Side-chain swaps in a nanobody against a DUF6916 protein

The target, a DUF6916 domain-containing protein from a Saprospiraceae bacterium: MNIATFQELVGQEFKVTFSEEHEYMLTLAKVLEGNPIPELELEPYTLEFIGDVDSPVYSQGSFVVNHEKLGDMTLFLIPRQPDKNGIYYDCIVS

The starting nanobody: QVQLQESGGGLVQAGGSLRLSCAASGNISNILLMGWYRQAPGKEREFVASIDSNGNINYADSVKGRFTISRDNAKNTVYLQMNSLKPEDTAVYYCAVVTWNEADPRQLYAYWGQGTQVTVSS

Backbone model:
Amino acid sequence: MNIATFQELVGQEFKVTFSEEHEYMLTLAKVLEGNPIPELELEPYTLEFIGDVDSPVYSQGSFVVNHEKLGDMTLFLIPRQPDKNGIYYDCIVS
Amino acid sequence: QVQLQESGGGLVQAGGSLRLSCAASGNISNILLMGWYRQAPGKEREFVASIDSNGNINYADSVKGRFTISRDNAKNTVYLQMNSLKPEDTAVYYCAVVTWNEADPRQLYAYWGQGTQVTVSS
Repeated sequence: MNIATFQELVGQEFKVTFSEEHEYMLTLAKVLEGNPIPELELEPYTLEFIGDVDSPVYSQGSFVVNHEKLGDMTLFLIPRQPDKNGIYYDCIVS
Repeated sequence: QVQLQESGGGLVQAGGSLRLSCAASGNISNILLMGWYRQAPGKEREFVASIDSNGNINYADSVKGRFTISRDNAKNTVYLQMNSLKPEDTAVYYCAVVTWNEADPRQLYAYWGQGTQVTVSS
């Protein structure tokens, strides 16, 4: 859950398994600090992933995400409006 | 607008168990985190346990190994199984929920329940 771990991996590809036999490589484009919520002792941050513009857009959900340095993770991905650069997914880490 | 309904509190002898529930309703499609906090008389509210949408679970050191948080996603309900209860666990337990804004997922909102009393007698 350390933000610095992901900051070191910006620009690298992560393998996302959206469903059986539907695996895609997404690029970690940005790591964005969110506003702290001190009453809950939370310091959230957001991982922005970008997929190929020609890929299908998947609904929000929890998916297995792999990186060779981190191994398998289960991340909740929230799709955003695509643009010319690709399909965006946000993961809010708290 | 999220409404939280806590239940399961009560009076129990030391060494006993209780299970707390917190059901979320309203605009609940955007829940990032559900958790438990507690406040004993004369003390500040403190973190107990949380579970987030990524499956990350955190516990306060004082409850590790005795309390278990779990979530039923279909019911948007979080549970706190409290075992091996001690008198120092006596507090009002509050459910908290964090949601994200659909228009800007980097904007987060916190909601609190009204609390449920847990009293552990020696």

The site combines strand residues of the target, including F76, I78, D90 and I92, with L40 in a helix and I37, L42 and S94 in loops. Numbering runs sequentially along each chain, with no antibody scheme. Every structure and outcome here is a computed prediction, and none comes from an assay. Each design carries one swap and is compared with the parent, the best design so far.

Problem: True or false: W100T, in CDR3, strengthens predicted binding.

Solution: False; predicted binding is essentially unchanged, and the parent stays. The binder's W100 rests on target Q60, I78 and I92, whereas threonine only grazes I78. Meanwhile binder N30 gains a hydrogen bond to target Q60 and binder L32 settles against target F76, which may make up for the missing ring.

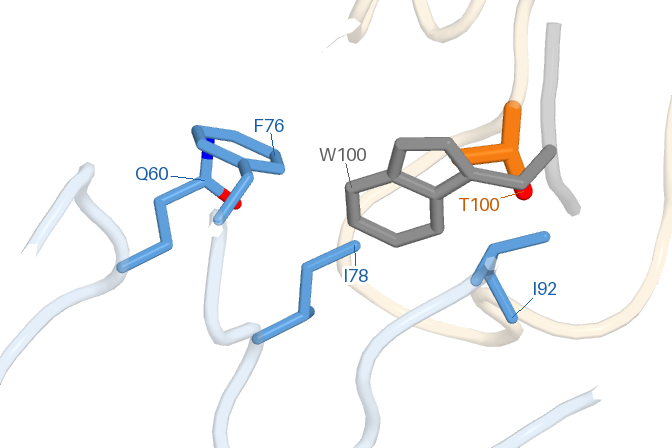
W100T, with the old side chain in gray, the new one in orange, and target Q60, F76, I78 and I92 in blue. The close-ups each come from a single predicted structure, whose polar contacts are dashed; the text counts only contacts that most of the models share.

Problem: Does V98Y, in CDR3, make the nanobody a weaker binder in the model?

Solution: Yes, far weaker, so the swap is dropped. The binder's V98 lightly brushes target I37, L40 and L42. With tyrosine, no reliable complex emerges. The space beside these aliphatic residues may be too small for a ring.

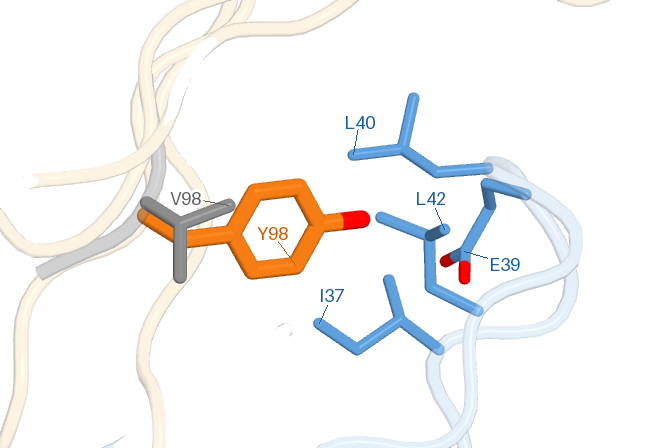
V98Y beside target I37, E39, L40 and L42.

Problem: Claim: the N54D variant, altered in CDR2, and the parent are predicted to bind about equally. True or false?

Solution: False; the variant is predicted to bind far worse and is set aside. The binder's N54 lies against target L75 and hydrogen-bonds to the backbone of target F76 and I92. Aspartate leaves the binding position uncertain. It has a similar shape but cannot donate hydrogen bonds, and its charge is probably costly so near the target's backbone.

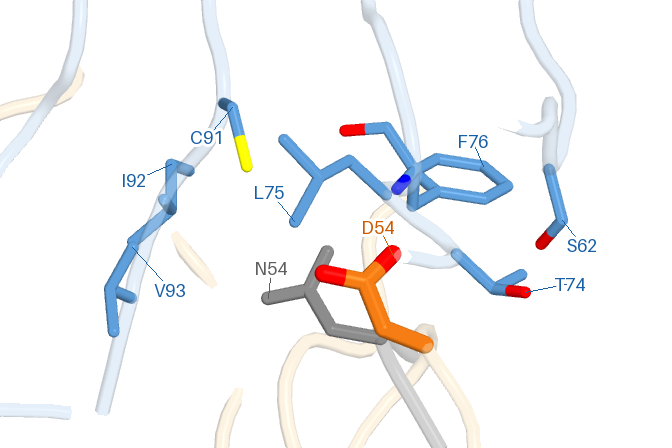
N54D laid onto the parent's pose, with target S62, T74, L75, F76, C91, I92 and V93.

Problem: Briefly, what is the expected effect of L33K, in CDR1, on binding?

Solution: Little or no effect is expected, and the parent remains. The binder's L33 touches target L42, while lysine instead hydrogen-bonds to the backbone of target S94. Binder L108 gains a backbone hydrogen bond to target N35, but the bonds from binder S29 to target Q60 and binder D52 to target S94 disappear. Gains and losses seem to cancel.

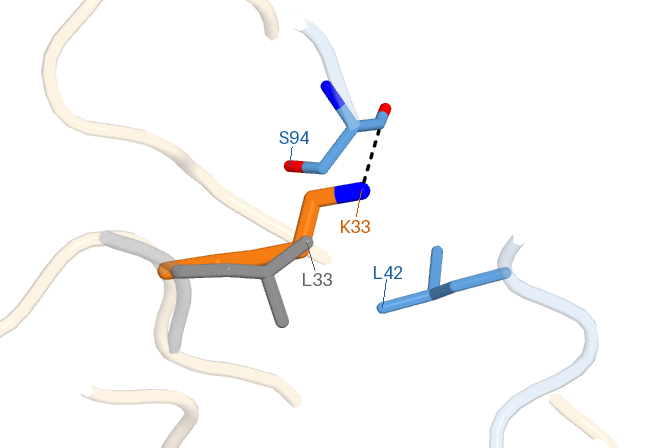
L33K with target L42 and S94.

Problem: True or false: the V98L variant, altered in CDR3, is predicted to bind less tightly than the parent.

Solution: False; predicted binding is roughly equal, and valine stays. Leucine turns a light touch into real packing against target I37 and L40, and the backbone of binder S53 bonds to target S62. However, binder D52 lets go of target S94 and binder R106 leaves target T46. A somewhat longer aliphatic chain apparently fits, without net benefit.

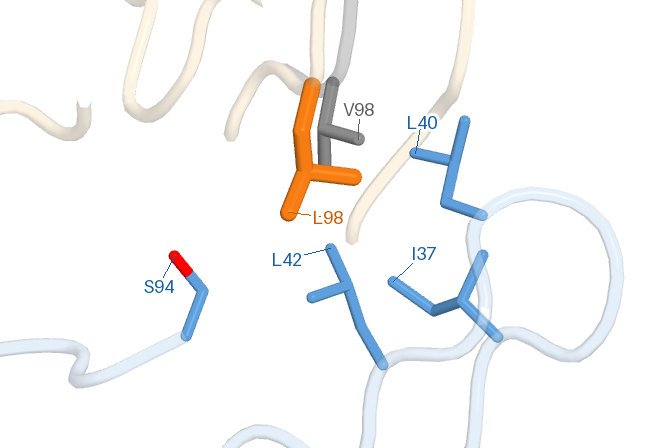
V98L among target I37, L40, L42 and S94.

Problem: How does S53M, in CDR2, affect the modelled bound state?

Solution: The modelled bound state is about as stable as before, so the parent is retained. Serine and methionine both lie against target F76. Methionine offers the ring more nonpolar surface, but its length finds no new partner.

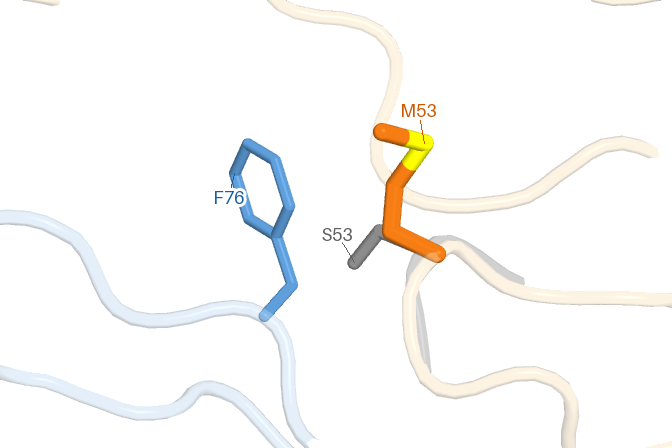
S53M next to target F76.

Problem: True or false: P105V, in CDR3, strengthens predicted binding.

Solution: True, predicted binding improves, and this design becomes the parent. Proline only skims target D90 and I92, while valine sits firmly against D90. Binder R106 is also no longer close to the like charge of target R80, though binder L108 loses touch with target I92. Closer packing and reduced repulsion may both help, perhaps because the loop can relax without proline's ring.

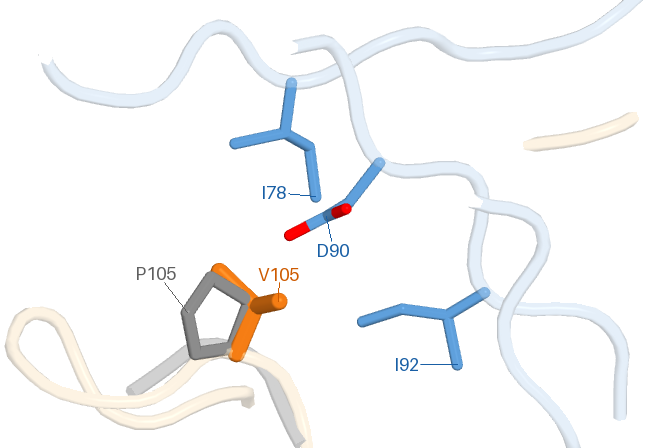
P105V with target I78, D90 and I92.

Problem: Does L33W, in CDR1, make the nanobody a weaker binder in the model?

Solution: Yes, far weaker, and it is discarded. The binder's L33 rests on target L42, but the variant docks differently, with tryptophan against target V57, R80, Q81 and P82 and hydrogen-bonded to the R80 backbone. The bulky ring probably fits poorly in the original arrangement, and its new contacts do not compensate.

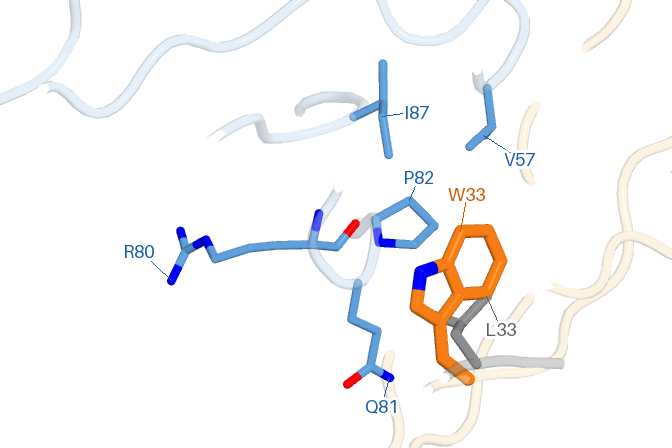
L33W, with the old binder laid onto the new pose, near target V57, R80, Q81, P82 and I87.

Problem: Claim: the W100L variant, altered in CDR3, and the parent are predicted to bind about equally. True or false?

Solution: False; predicted binding is worse, so tryptophan stays. In this parent, binder W100 spans target F76, I78 and I92, whereas leucine reaches only I92. Binder D52 loses target S94, and binder V105 loses target D90. Binder L32 gains target F76 and binder R106 forms salt bridges to target E48 and D90, apparently without covering the loss. Since threonine was tolerated in the earlier parent, size alone cannot be the explanation.

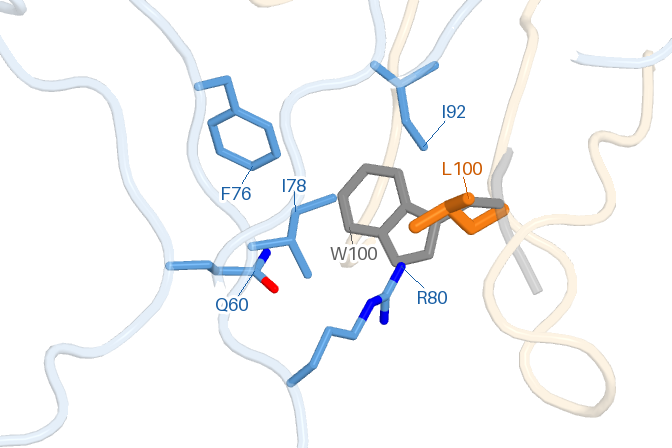
W100L with target Q60, F76, I78, R80 and I92.

Problem: What is the expected effect of V105F, in CDR3?

Solution: It is expected to diminish binding, and valine is kept. Phenylalanine preserves valine's contact with target D90 and extends to target I78 and R80. The contacts do not explain the decline, though a large ring may sit awkwardly among these charged side chains.

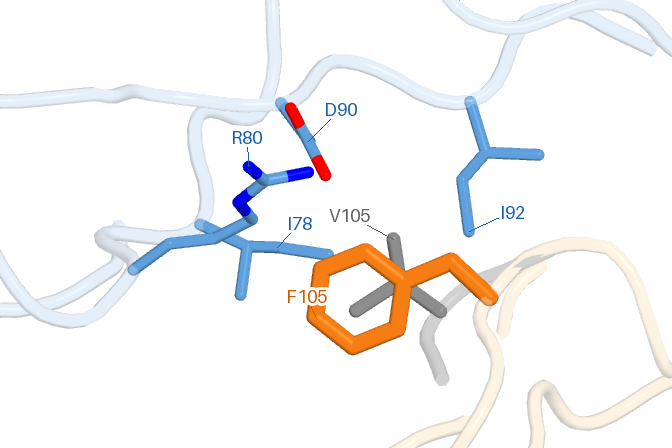
V105F beside target I78, R80, D90 and I92.

Problem: True or false: the D52E variant, altered in CDR2, is predicted to bind less tightly than the parent.

Solution: False; predicted binding is roughly equal, and the parent stands. Aspartate hydrogen-bonds to target S94, which the longer glutamate hardly reaches. Binder N54 trades its bonds with the target's F76 and I92 backbone for packing and a bond at T74. Binder S53 gains a backbone bond to target S62, and binder L33 leaves target L42. CDR2 seems to find a comparable alternative fit.

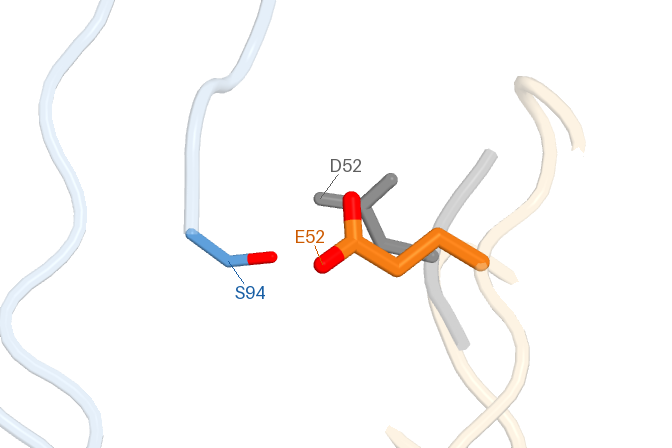
D52E near target S94.

Problem: What does V98I, in CDR3, do to the modelled bound state?

Solution: The modelled bound state is destabilised, and the swap is not kept. Valine's light contact with target I37, L40 and L42 becomes packing on L40 alone. That does not explain the loss. Leucine was tolerated earlier, so isoleucine's shape may matter more than its volume.

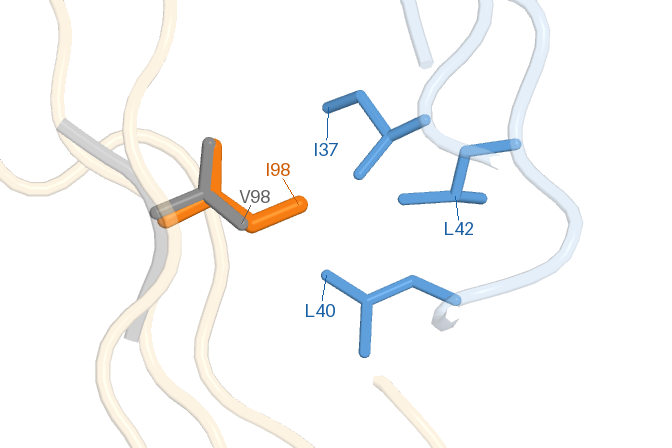
V98I with target I37, L40 and L42.

Problem: True or false: V98W, in CDR3, strengthens predicted binding.

Solution: False; predicted binding gets far weaker, and the parent is unchanged. Where valine fits lightly beside target I37, L40 and L42, tryptophan yields no dependable docking arrangement. As with tyrosine, the likely cause is too little room for an aromatic ring.

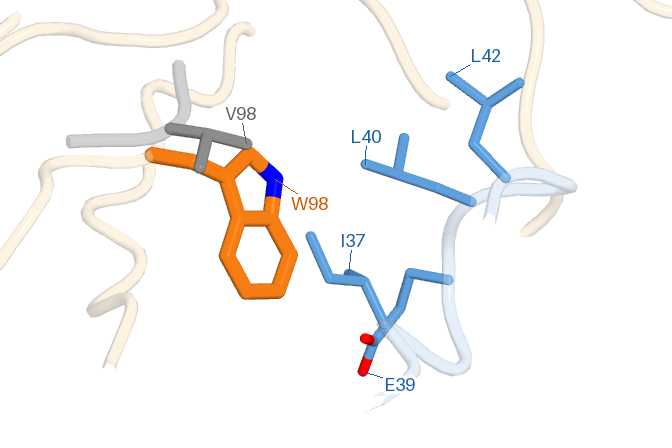
V98W beside target I37, E39, L40 and L42.

Problem: Does L32V, in the binder's CDR1, weaken predicted binding?

Solution: Yes, predicted binding is weaker, so leucine remains. Both side chains touch target I92, but with valine, binder W100 loses target F76. New packing of binder V98 on target I37 and binder A110 on target L40 does not offset the change. Leucine's extra length may help seat the binder on the hydrophobic strands.

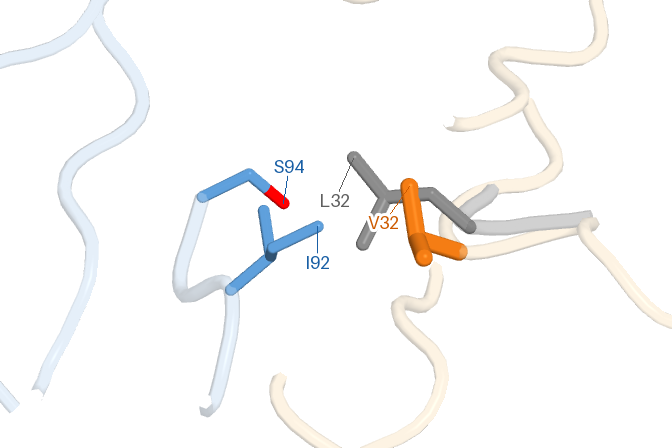
The binder's L32V with target I92 and S94.

Problem: Claim: the N58K variant, altered in CDR2, and the parent are predicted to bind about equally. True or false?

Solution: False; the variant is predicted to bind better and becomes the parent, carrying P105V+N58K. Asparagine has no lasting contact with the target, whereas lysine hydrogen-bonds to the backbone of target S94. Its long, amine-tipped chain probably helps by adding this bond at no cost to other contacts, unlike lysine at binder position 33.

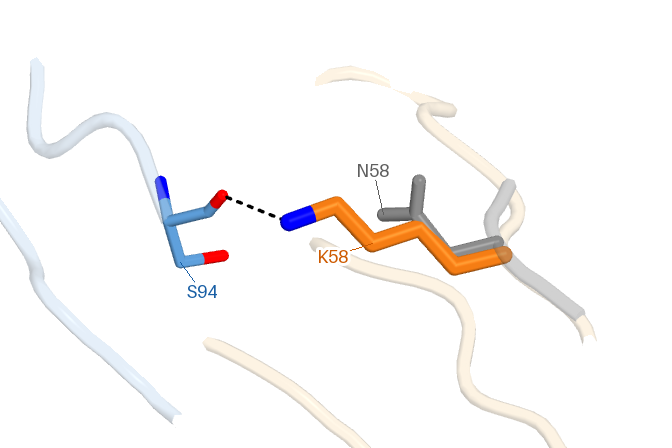
N58K with target S94.

Problem: In short, what is the expected effect of L33I, in CDR1?

Solution: It is expected to reduce binding and is not carried forward. Isoleucine keeps leucine's contact with target L42 and adds S94. Binder V98 gains target I37 and binder R106 forms a salt bridge with target E48, but binder W100 loses target I92 while gaining Q60. That shift may be the cost, though the contacts give no clear answer.

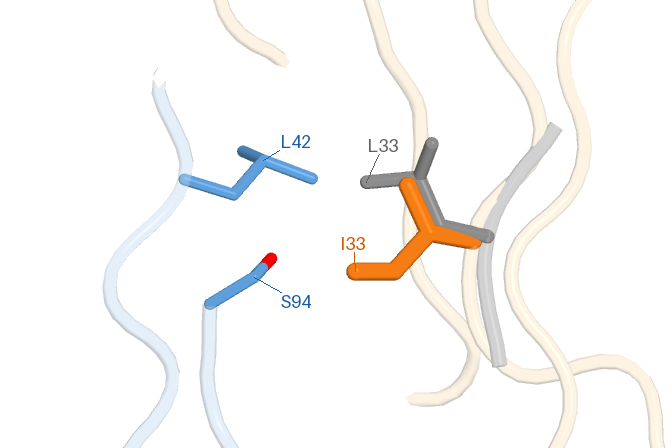
L33I beside target L42 and S94.

Problem: True or false: the S53I variant, altered in CDR2, is predicted to bind less tightly than the parent.

Solution: False; it is predicted to bind more tightly and becomes the parent. Like serine, isoleucine lies against target F76. Binder L32 gains contact with target S94, while binder S29 loses its backbone bond to target Q60. Methionine brought no gain in an earlier parent, so a compact, branched shape may suit the ring better than nonpolar character alone.

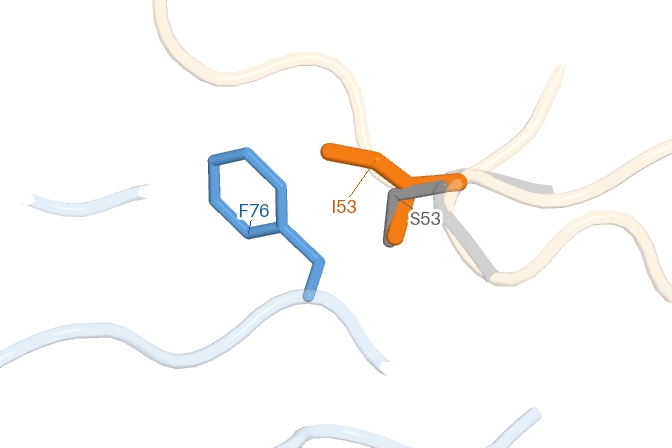
S53I against target F76.

The best design overall is P105V+N58K+S53I, with a confidently modelled interface and far better predicted binding than the start.

Its sequence: QVQLQESGGGLVQAGGSLRLSCAASGNISNILLMGWYRQAPGKEREFVASIDINGNIKYADSVKGRFTISRDNAKNTVYLQMNSLKPEDTAVYYCAVVTWNEADVRQLYAYWGQGTQVTVSS

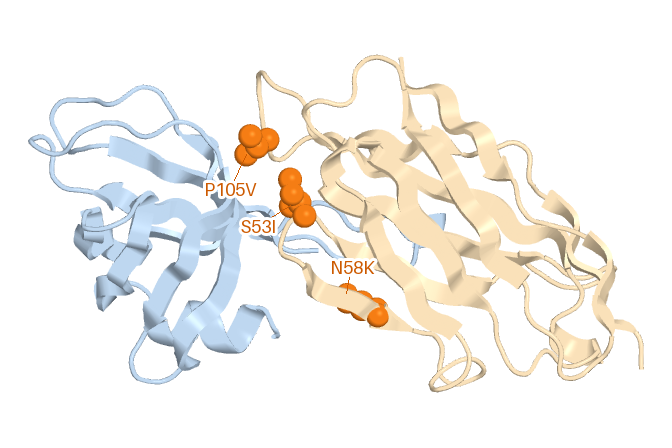
The final complex, with the target in pale blue, the binder in pale orange and the changed side chains as orange spheres.

The predictions favor a binder that covers target F76, I78 and I92 with nonpolar side chains: isoleucine at binder position 53, tryptophan at 100, leucine at 32 and valine at 105, which also meets target D90. Around target I37, L40, L42 and P44, the interface rests on binder V98, L108 and the framework residues Y37 and W112. Of these, only position 98 is varied, and valine or leucine suits it.

The favored polar contacts largely involve the target's backbone: a neutral amide at binder 54 for F76 and I92, a long lysine at 58 for S94, and Y37 for L40. Binder D52 also bonds to target S94, but glutamate does about as well.

The predictions disfavor aromatic rings at binder positions 33, 98 and 105, aspartate at 54, isoleucine at 33 or 98, valine at 32 and leucine at 100. Touching more of this target does not by itself improve predicted binding.